# Recognition of a helical face on a Nitrosopumilus output domain-containing protein by a nanobody

## The target and its site

The target is an output domain-containing protein from the archaeon Nitrosopumilus, and the binder is a nanobody, a single antibody domain that grips mainly with three loops, CDR1, CDR2 and CDR3.

Target sequence: MISDSQENIRKALISFVVERVLLDVGKLALDDVGDRLYKKYRCYFSDCYEHPEYLREILYEIFGDGYNSITAKIQKRLADLQEEKPIAGFLKVLCS

Starting binder sequence: EVQLVESGGGLVQAGGSLRLSCVASGITGGIDAMAWYRQPPGNERDWVATIIYSNTYYADSVKGRFTVSRDNAKNTLYLQMNSLEPEDTATYYCWDFDNGIWGQGTLVTVSS

Computed backbone of the complex, before any changes:
């Protein structure tokens, strides 16, 4: 199916934001999340837009109680775009 | 503190051109993912264009007329606006996805 340009932008944006939040934590954290996404789900960061539940599970496995700090940073970077229903939906799943 | 300052707005006749600038200061990580939005008088803020690394994306209403670009040496985002129409009249804002901040805006008025 042909993806529209809005979906491609959302995939690219979500991947960028997630990777940058994790890189700010540390390169090892970014790599660990990426490795687990691939090993467990055969997914990359670009797939997190469509599968926020995978990202949520991996973040909780790695960070435990620190999980909420990570998701809050992601939410803050996307906050002014939450009026877009697909972005709001992503955040609802990621932060639940 | 990252700050974004837009400039280059003004009054232009339909069919004309303008180039907007958005200068980022206080950046330590560069301006890798930036966007332009616009808010027409009395309306909501609408997306115009996005640049993420080397990839550019445009709203259908501006595709082919507007070009977003970046000069990393100057930490400056540009929006080249050609073939301007009265419907392009708006306050234009830049947005930085890395820091989650807006600029203060620059007014563009396109007269018929």

Residues are numbered sequentially along each chain as shown, not by an antibody scheme. Nothing described here has been made or tested in a laboratory: structures and binding effects alike are computed.

The site lies on target helices. Ile9, Ala12, Leu13, Phe16, Val17, Ala79 and Leu81 offer nonpolar surface, Arg20, Lys76 and Arg77 carry positive charge, and Asp80 carries negative charge. The starting design has no reliably predicted placement on the target, so its contacts cannot be described. Each design below is compared with the best design so far, which at first is the start.

## CDR1 and CDR2

Design 1 has serine in place of Gly30, in CDR1, and asparagine in place of Tyr53, in CDR2. The pair leaves the predicted hold of the binder on the target looser than that of the start, which is retained. Neither binder has a dependable placement, so no contacts explain the loss. One inference is that asparagine, smaller and not aromatic, covers nonpolar surface less well than tyrosine. The serine is not tested separately.

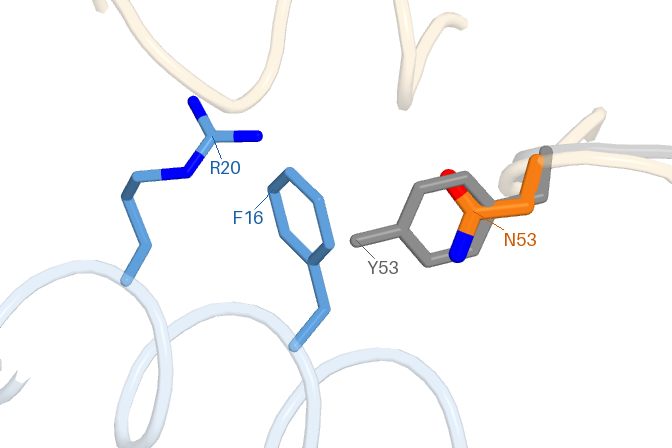
Asparagine (orange) in place of the binder's Tyr53 (gray), with target residues Phe16 and Arg20 in blue. Dashes in these pictures mark polar contacts in a single prediction; the text follows the consensus of the predictions, so the two can differ.

Design 2 has glutamine in place of Asp32 and tyrosine in place of Ala33, both in CDR1. The sequence containing them is predicted to bind the target more loosely, and the start is kept. The placement is again uncertain before and after. Glutamine removes a negative charge that could suit a site containing arginines, which may contribute, but the much larger side chain at position 33 arrives at the same time and the two effects cannot be separated.

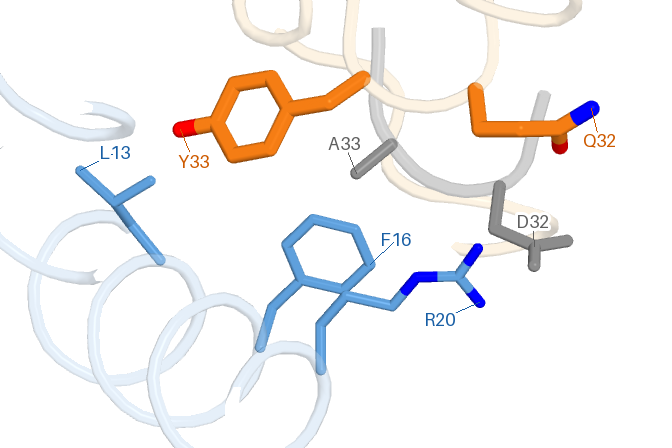
Glutamine in place of Asp32 and tyrosine in place of Ala33, with target residues Leu13, Phe16 and Arg20.

## CDR3 alongside CDR1 and CDR2

Design 3 has serine in place of Gly29 and threonine in place of Ala33, in CDR1, and leucine in place of Phe97, in CDR3. According to the prediction, the three together make the binder worse at holding the target, so the start remains the best design so far. No trustworthy contacts are available on either side of the comparison. The leucine keeps position 97 nonpolar but gives up the aromatic ring; whether that matters here is unresolved.

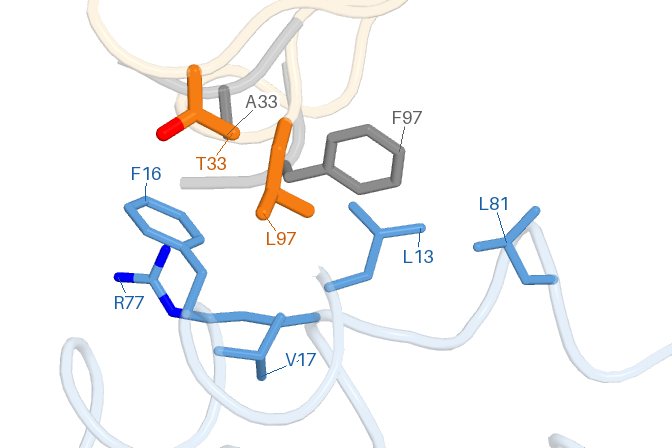
Leucine in place of Phe97 and threonine in place of Ala33, with target residues Leu13, Phe16, Val17, Arg77 and Leu81.

Design 4 has a single replacement, tyrosine in place of Thr50, in CDR2. The predicted call is that it does nothing to binding, and the start is carried forward. Tyrosine brings a large aromatic ring where threonine is small and polar, yet on this background the exchange alone changes little. With the placement still unsettled, the contacts cannot say why.

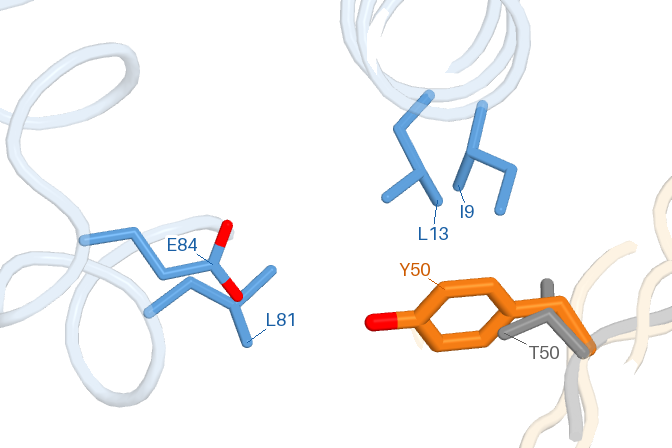
Tyrosine in place of Thr50, with target residues Ile9, Leu13, Leu81 and Glu84.

Design 5 has valine in place of Ala33 in CDR1, glycine in place of Ile52 in CDR2 and isoleucine in place of Phe97 in CDR3. The reading is a probable loss in predicted affinity, and the start is retained. Glycine has no side chain with which to cover a nonpolar surface, a plausible part of the cost, but no reliable contacts exist to confirm it and three changes share the result.

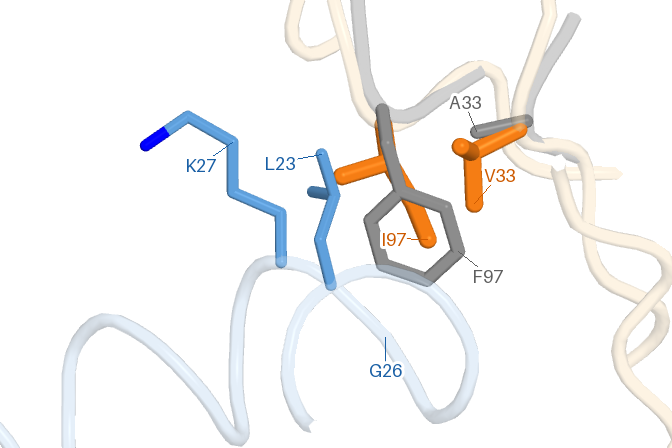
Isoleucine in place of Phe97 and valine in place of Ala33, with the old binder laid onto the new pose and target residues Leu23, Gly26 and Lys27.

Design 6 has serine in place of Gly30 in CDR1, tyrosine in place of Thr50 in CDR2 and asparagine in place of Phe97 in CDR3. The thing to know about this trio is that it greatly strengthens the predicted interaction with the target, and it becomes the best design so far. The binder now has a readable interface. Ser30 hydrogen-bonds to target Arg20, Tyr50 rests against Ile9 and Leu13, and Asn97 hydrogen-bonds to both the backbone and the side chain of Arg77. A polar side chain at position 97 probably suits the polar surface around Arg77. The tyrosine alone changes nothing in design 4, so the gain needs at least one of the other two replacements; which one is not isolated.

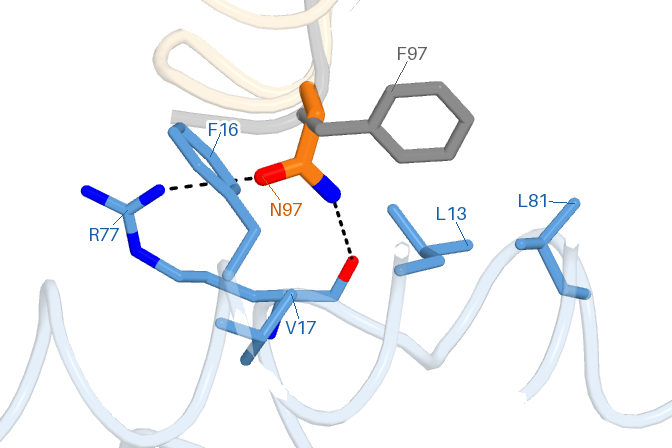
Asparagine in place of Phe97, with target residues Leu13, Phe16, Val17, Arg77 and Leu81.

## Position 50 in CDR2

Design 7 has tryptophan in place of Tyr50. This replacement leaves the predicted hold of the binder on the target as it was, and design 6 goes forward. The tryptophan keeps the contact with Ile9 and Leu13 and extends it to Leu81. Elsewhere, binder Tyr37 gains a hydrogen bond to Glu84 and binder Trp95 comes to lie against Asp80, while Asn97 loses its hydrogen bond to the Arg77 side chain. Gains and losses plausibly offset one another.

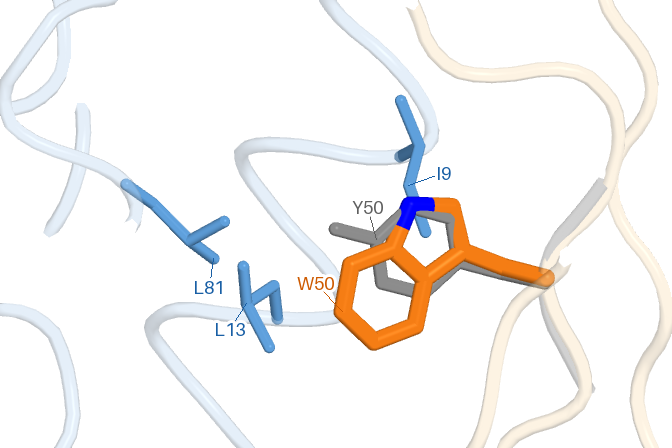
Tryptophan in place of Tyr50, with target residues Ile9, Leu13 and Leu81.

Design 8 has arginine in place of Tyr50 and histidine in place of Tyr58, both in CDR2. The sequence containing them is predicted to bind the target far more tightly, and it becomes the best design so far. Tyr50's nonpolar contact with Ile9 and Leu13 gives way to a salt bridge between Arg50 and Asp80. Tyr58 has only a marginal contact with Ser5, and His58 has no lasting one. Binder Tyr37 leaves Leu81 to touch and hydrogen-bond to Asp80, and Trp95 now lies against Arg77, while Trp47 loses Gln6 and Tyr57 loses Ala12. The likely reason for the gain is the pairing of opposite charges at position 50, although the histidine is not tested alone.

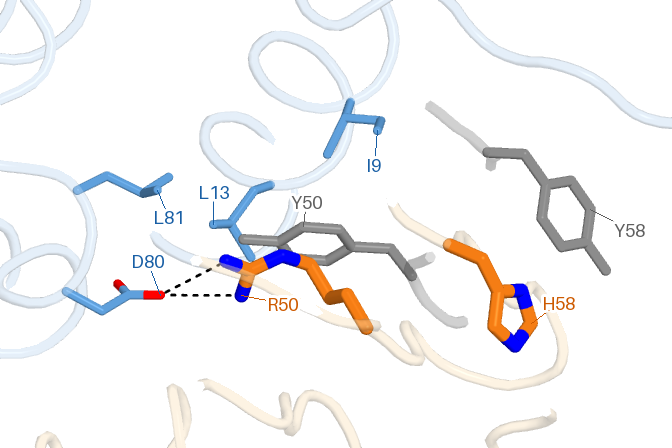
Arginine in place of Tyr50 and histidine in place of Tyr58, with target residues Ile9, Leu13, Asp80 and Leu81.

## CDR2 and CDR3 across the helical face

Design 9 has valine in place of Ile52, in CDR2, and phenylalanine in place of Asp98, in CDR3. According to the prediction, the pair makes the binder worse at holding the target, so design 8 stays in front. Ile52 touches Ala12, Leu13 and Phe16; the shorter valine loses Phe16. Asp98 forms a salt bridge with Arg20, which Phe98 replaces with simple contact, while the backbone hydrogen bond from position 98 to Arg77 persists. The salt bridge from binder Asp32 to Arg20 also disappears. Losing negative charge opposite Arg20 is a probable cause, shared in unknown proportion with the valine. New contacts from Tyr37 to the Asp80 backbone and from Arg50 to Leu13 do not compensate.

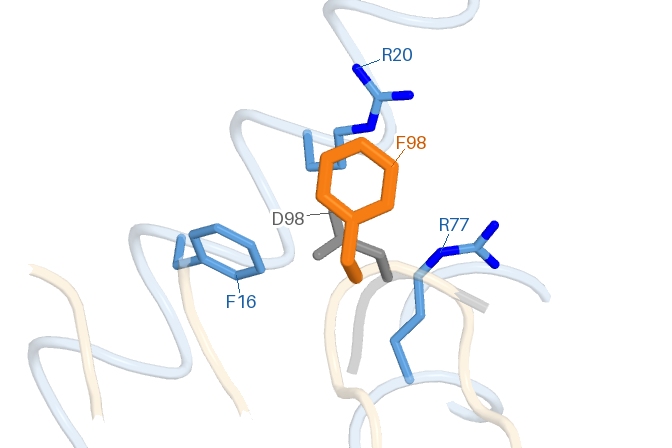
Phenylalanine in place of Asp98, with target residues Phe16, Arg20 and Arg77.

Design 10 has valine in place of Arg50 and glycine in place of Tyr57, in CDR2, and asparagine in place of Gly100, in CDR3. The predicted call is a sharp reduction in binding, and design 8 is kept. In that design Arg50 pairs with Asp80, Tyr57 covers Ile9, and Gly100 only grazes Lys76 and Arg77. The new binder has no reliable placement. Uncharged valine cannot form the salt bridge, which probably contributes, but glycine also removes the ring at position 57.

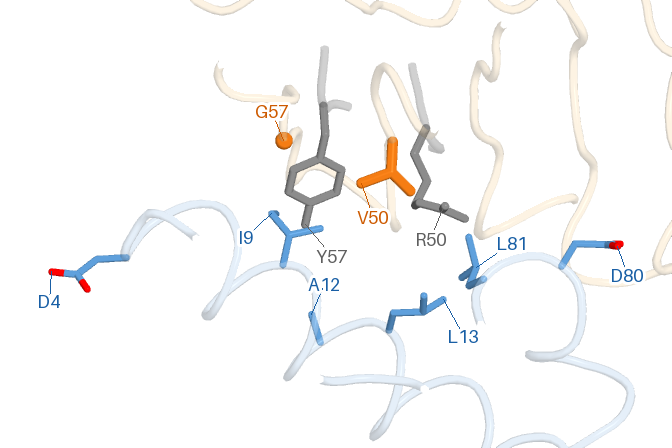
Valine in place of Arg50 and glycine in place of Tyr57, with target residues Asp4, Ile9, Ala12, Leu13, Asp80 and Leu81.

Design 11 has alanine in place of Tyr57, in CDR2, with phenylalanine in place of Asn97 and glutamate in place of Asn99, in CDR3. The reading is a probable large loss in predicted affinity; design 8 remains the reference. There, Asn97 touches Leu13 and hydrogen-bonds to Asp80 and to the Arg77 backbone, Tyr57 covers Ile9, and Asn99 has a slight contact with Lys76. The interface can no longer be placed with confidence. Phenylalanine's side chain cannot make Asn97's hydrogen bonds, a likely part of the cost, though three changes are involved.

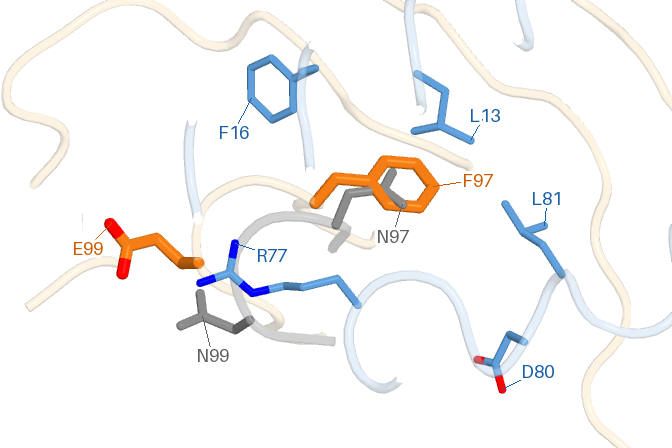
Phenylalanine in place of Asn97 and glutamate in place of Asn99, with target residues Leu13, Phe16, Arg77, Asp80 and Leu81.

Design 12 has lysine in place of Trp95 and tyrosine in place of Gly100, both in CDR3. The thing to know about this pair is that it greatly weakens the predicted interaction with the target, and design 8 is carried on. Trp95 lies against Arg77, Ala79 and Asp80 and hydrogen-bonds to Asp80, whereas Gly100 has little contact. No dependable interface remains. Lysine lacks an aromatic surface and adds positive charge where Arg77 is already close, a plausible but unisolated reason.

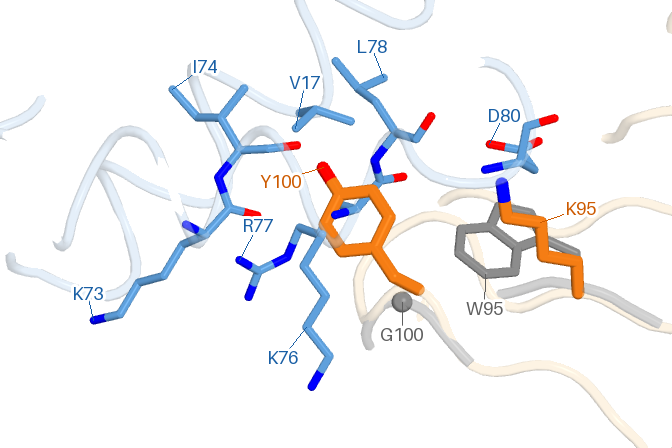
Lysine in place of Trp95 and tyrosine in place of Gly100, with the variant laid onto the earlier design's pose and target residues including Arg77 and Asp80.

Design 13 has tyrosine in place of Gly29 in CDR1, threonine in place of Arg50 in CDR2 and phenylalanine in place of Asn97 in CDR3. The trio leaves the predicted hold much looser than that of design 8, which stays the best so far. Gly29 has no lasting target contact to lose, but Arg50's salt bridge with Asp80 and Asn97's hydrogen bonds are both at stake, and the new placement is unreliable. Loss of charge and polarity probably matters, without a way to divide the blame.

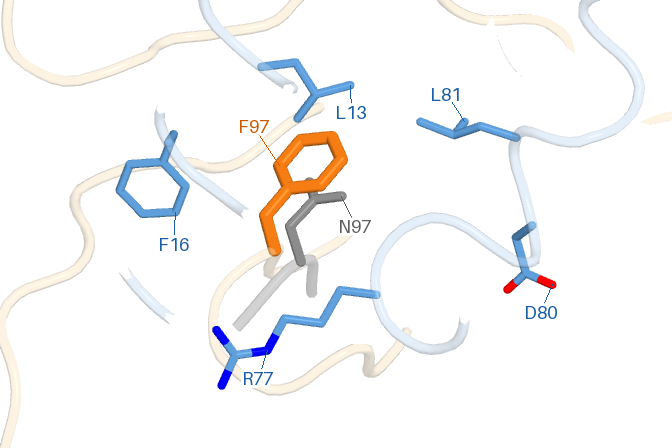
Phenylalanine in place of Asn97, with target residues Leu13, Phe16, Arg77, Asp80 and Leu81.

## Positions 50 and 53 in CDR2

Design 14 has tyrosine in place of Arg50. The sequence containing it is predicted to bind the target more loosely, and design 8 is retained. Tyr50 regains Ile9 and Leu13 and hydrogen-bonds to Asp80, but the salt bridge is gone. Trp95 also loses Arg77, Asn97 loses Leu13 and Asp80, and binder Asp46 sits near the like-charged Glu84; a new contact and hydrogen bond from Trp47 to Gln6 do not make up the difference. As the only change, this supports arginine over tyrosine here, probably because of its charge.

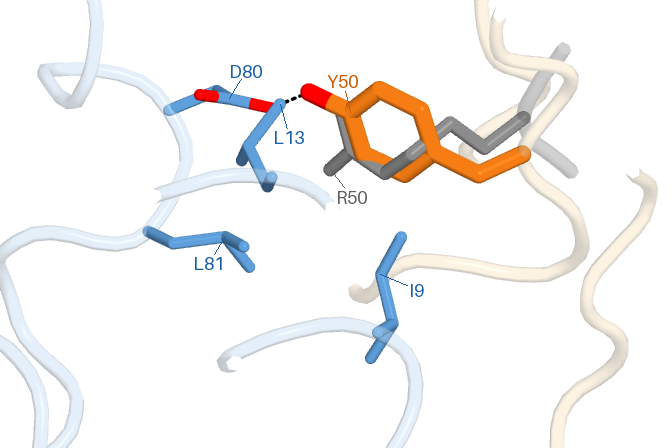
Tyrosine in place of Arg50, with target residues Ile9, Leu13, Asp80 and Leu81.

Design 15 has serine in place of Tyr53. According to the prediction, this replacement makes the binder far worse at holding the target, and design 8 remains in place. Tyr53 lies against Phe16 and hydrogen-bonds to Arg20. With serine, no reliable interface is predicted. Serine is polar but small and has no ring to cover Phe16, which probably explains much of the loss, and here no other change shares the blame.

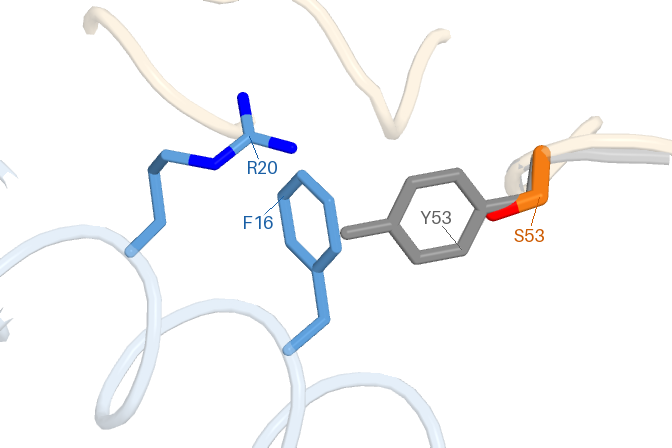
Serine in place of Tyr53, with the variant laid onto the earlier design's pose and target residues Phe16 and Arg20.

## Positions 95, 52 and 53

Design 16 has phenylalanine in place of Trp95, in CDR3. The predicted call is enhanced binding, and this becomes the best design so far. Phe95 keeps contact with Ala79 and Asp80 but gives up Arg77 and the hydrogen bond to Asp80, while Tyr37 gains a hydrogen bond to the Asp80 backbone. The contacts do not fully account for the improvement; a smaller aromatic ring may simply fit better.

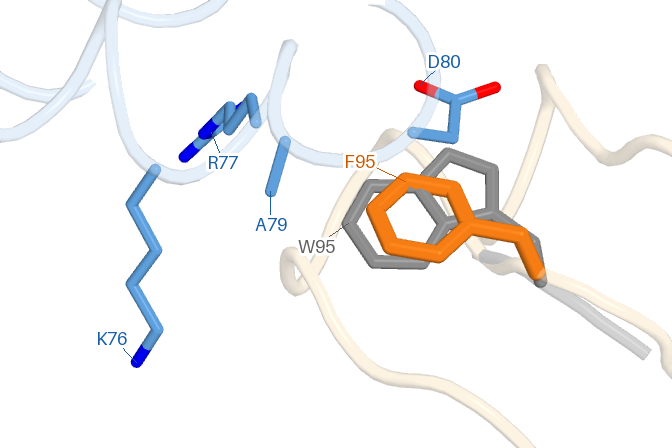
Phenylalanine in place of Trp95, with target residues Lys76, Arg77, Ala79 and Asp80.

Design 17 has tyrosine in place of Ile52 and methionine in place of Tyr53, in CDR2, and asparagine in place of Phe95, in CDR3. The reading is a probable large loss in predicted affinity, so design 16 is kept. Ile52 covers Ala12, Leu13 and Phe16, Tyr53 serves Phe16 and Arg20, and Phe95 touches Ala79 and Asp80; none of these contacts can be confirmed in the new binder. Methionine's side chain cannot replace Tyr53's hydrogen bond, one likely cost among three changes.

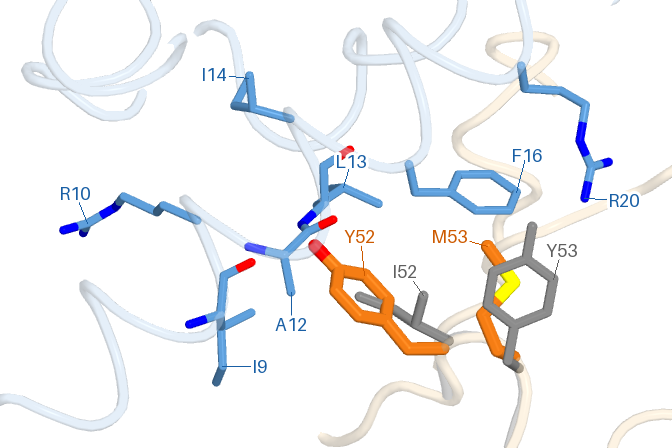
Tyrosine in place of Ile52 and methionine in place of Tyr53, with the variant laid onto the earlier design's pose and target residues including Leu13, Phe16 and Arg20.

Design 18 has leucine in place of Ile52, in CDR2, and tryptophan in place of Phe95, in CDR3. The thing to know about this pair is that it greatly weakens the predicted interaction with the target, and design 16 stays ahead. The binder moves to a different placement: Leu52 touches Ala29, Trp95 has no lasting contact, Trp47 leaves Ile9, and Tyr53 loses its hydrogen bond to Arg20. Design 16 shows only a moderate advantage of phenylalanine over tryptophan, so the leucine probably adds to the loss, even though it is as nonpolar as isoleucine.

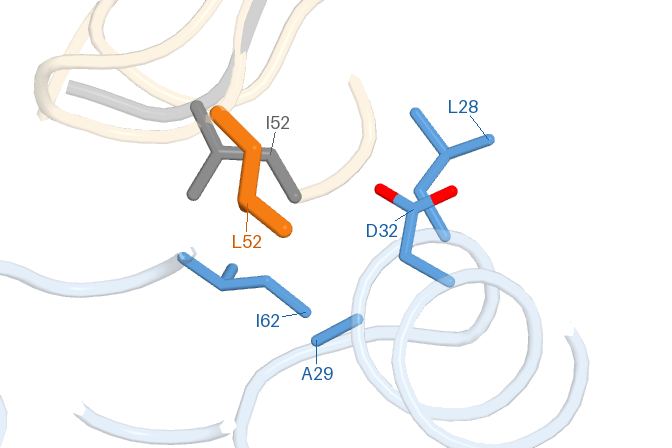
Leucine in place of Ile52, with the old binder laid onto the new pose and target residues Leu28, Ala29, Asp32 and Ile62.

Design 19 has threonine in place of Arg50 and isoleucine in place of Tyr53, both in CDR2. The pair leaves the predicted hold of the binder much looser than that of design 16. The salt bridge with Asp80 and the contacts with Phe16 and Arg20 give way to an interface that cannot be placed reliably. Threonine has no charge and isoleucine cannot hydrogen-bond through its side chain, so both probably contribute.

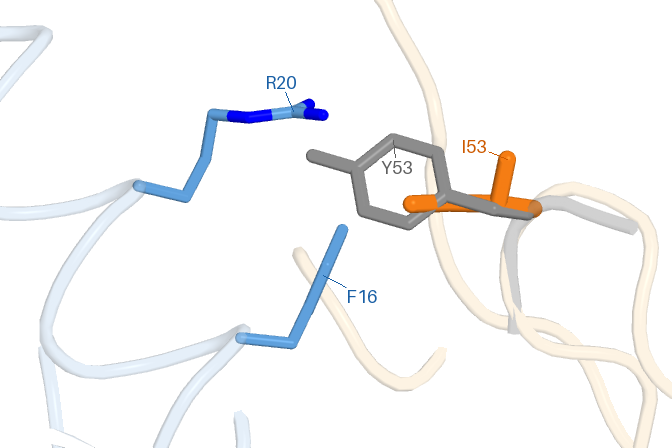
Isoleucine in place of Tyr53, with the variant laid onto the earlier design's pose and target residues Phe16 and Arg20.

## The final interface

Design 16 is the best overall, with far tighter predicted binding than the start and a confidently predicted interface.

Final binder sequence: EVQLVESGGGLVQAGGSLRLSCVASGITGSIDAMAWYRQPPGNERDWVARIIYSNTYHADSVKGRFTVSRDNAKNTLYLQMNSLEPEDTATYYCFDNDNGIWGQGTLVTVSS

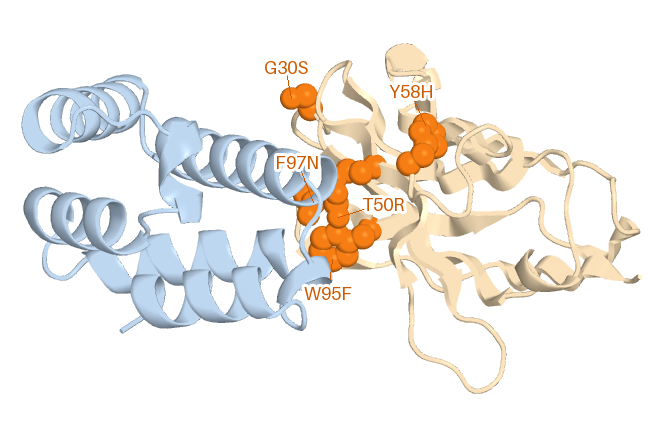
The whole final complex, with the target in pale blue, the binder in pale orange and the side chains that differ from the start as orange spheres.

## What this target wants from a binder

The predictions favor a nonpolar center ringed by matched charges. Position 50 favors arginine, which pairs with target Asp80; tyrosine alone is worse there, and valine and threonine appear only in much weaker combinations. Position 53 favors tyrosine, which serves both Phe16 and Arg20. Serine alone costs a great deal, and asparagine, methionine and isoleucine all occur in losing combinations.

Position 52 appears to need isoleucine against Ala12, Leu13 and Phe16. Glycine, valine, tyrosine and leucine all accompany losses, though never alone. Position 95 favors phenylalanine over tryptophan; lysine and asparagine fare badly in combinations. Position 97 appears to favor asparagine, which hydrogen-bonds to Asp80 and the Arg77 backbone, but that preference also rests on combined changes.

Asp32 and Asp98 both form salt bridges with Arg20, so keeping their negative charge is sensible, if not separately proven. Small Ala33 and aromatic Tyr57 also look worth keeping, against Phe16 and Ile9 respectively. The contributions of Ser30 and His58 remain open: neither is tested alone, and neither appears among the main contacts of the final interface. Above all, the predictions advise against removing the charge at position 50 or the tyrosine at position 53.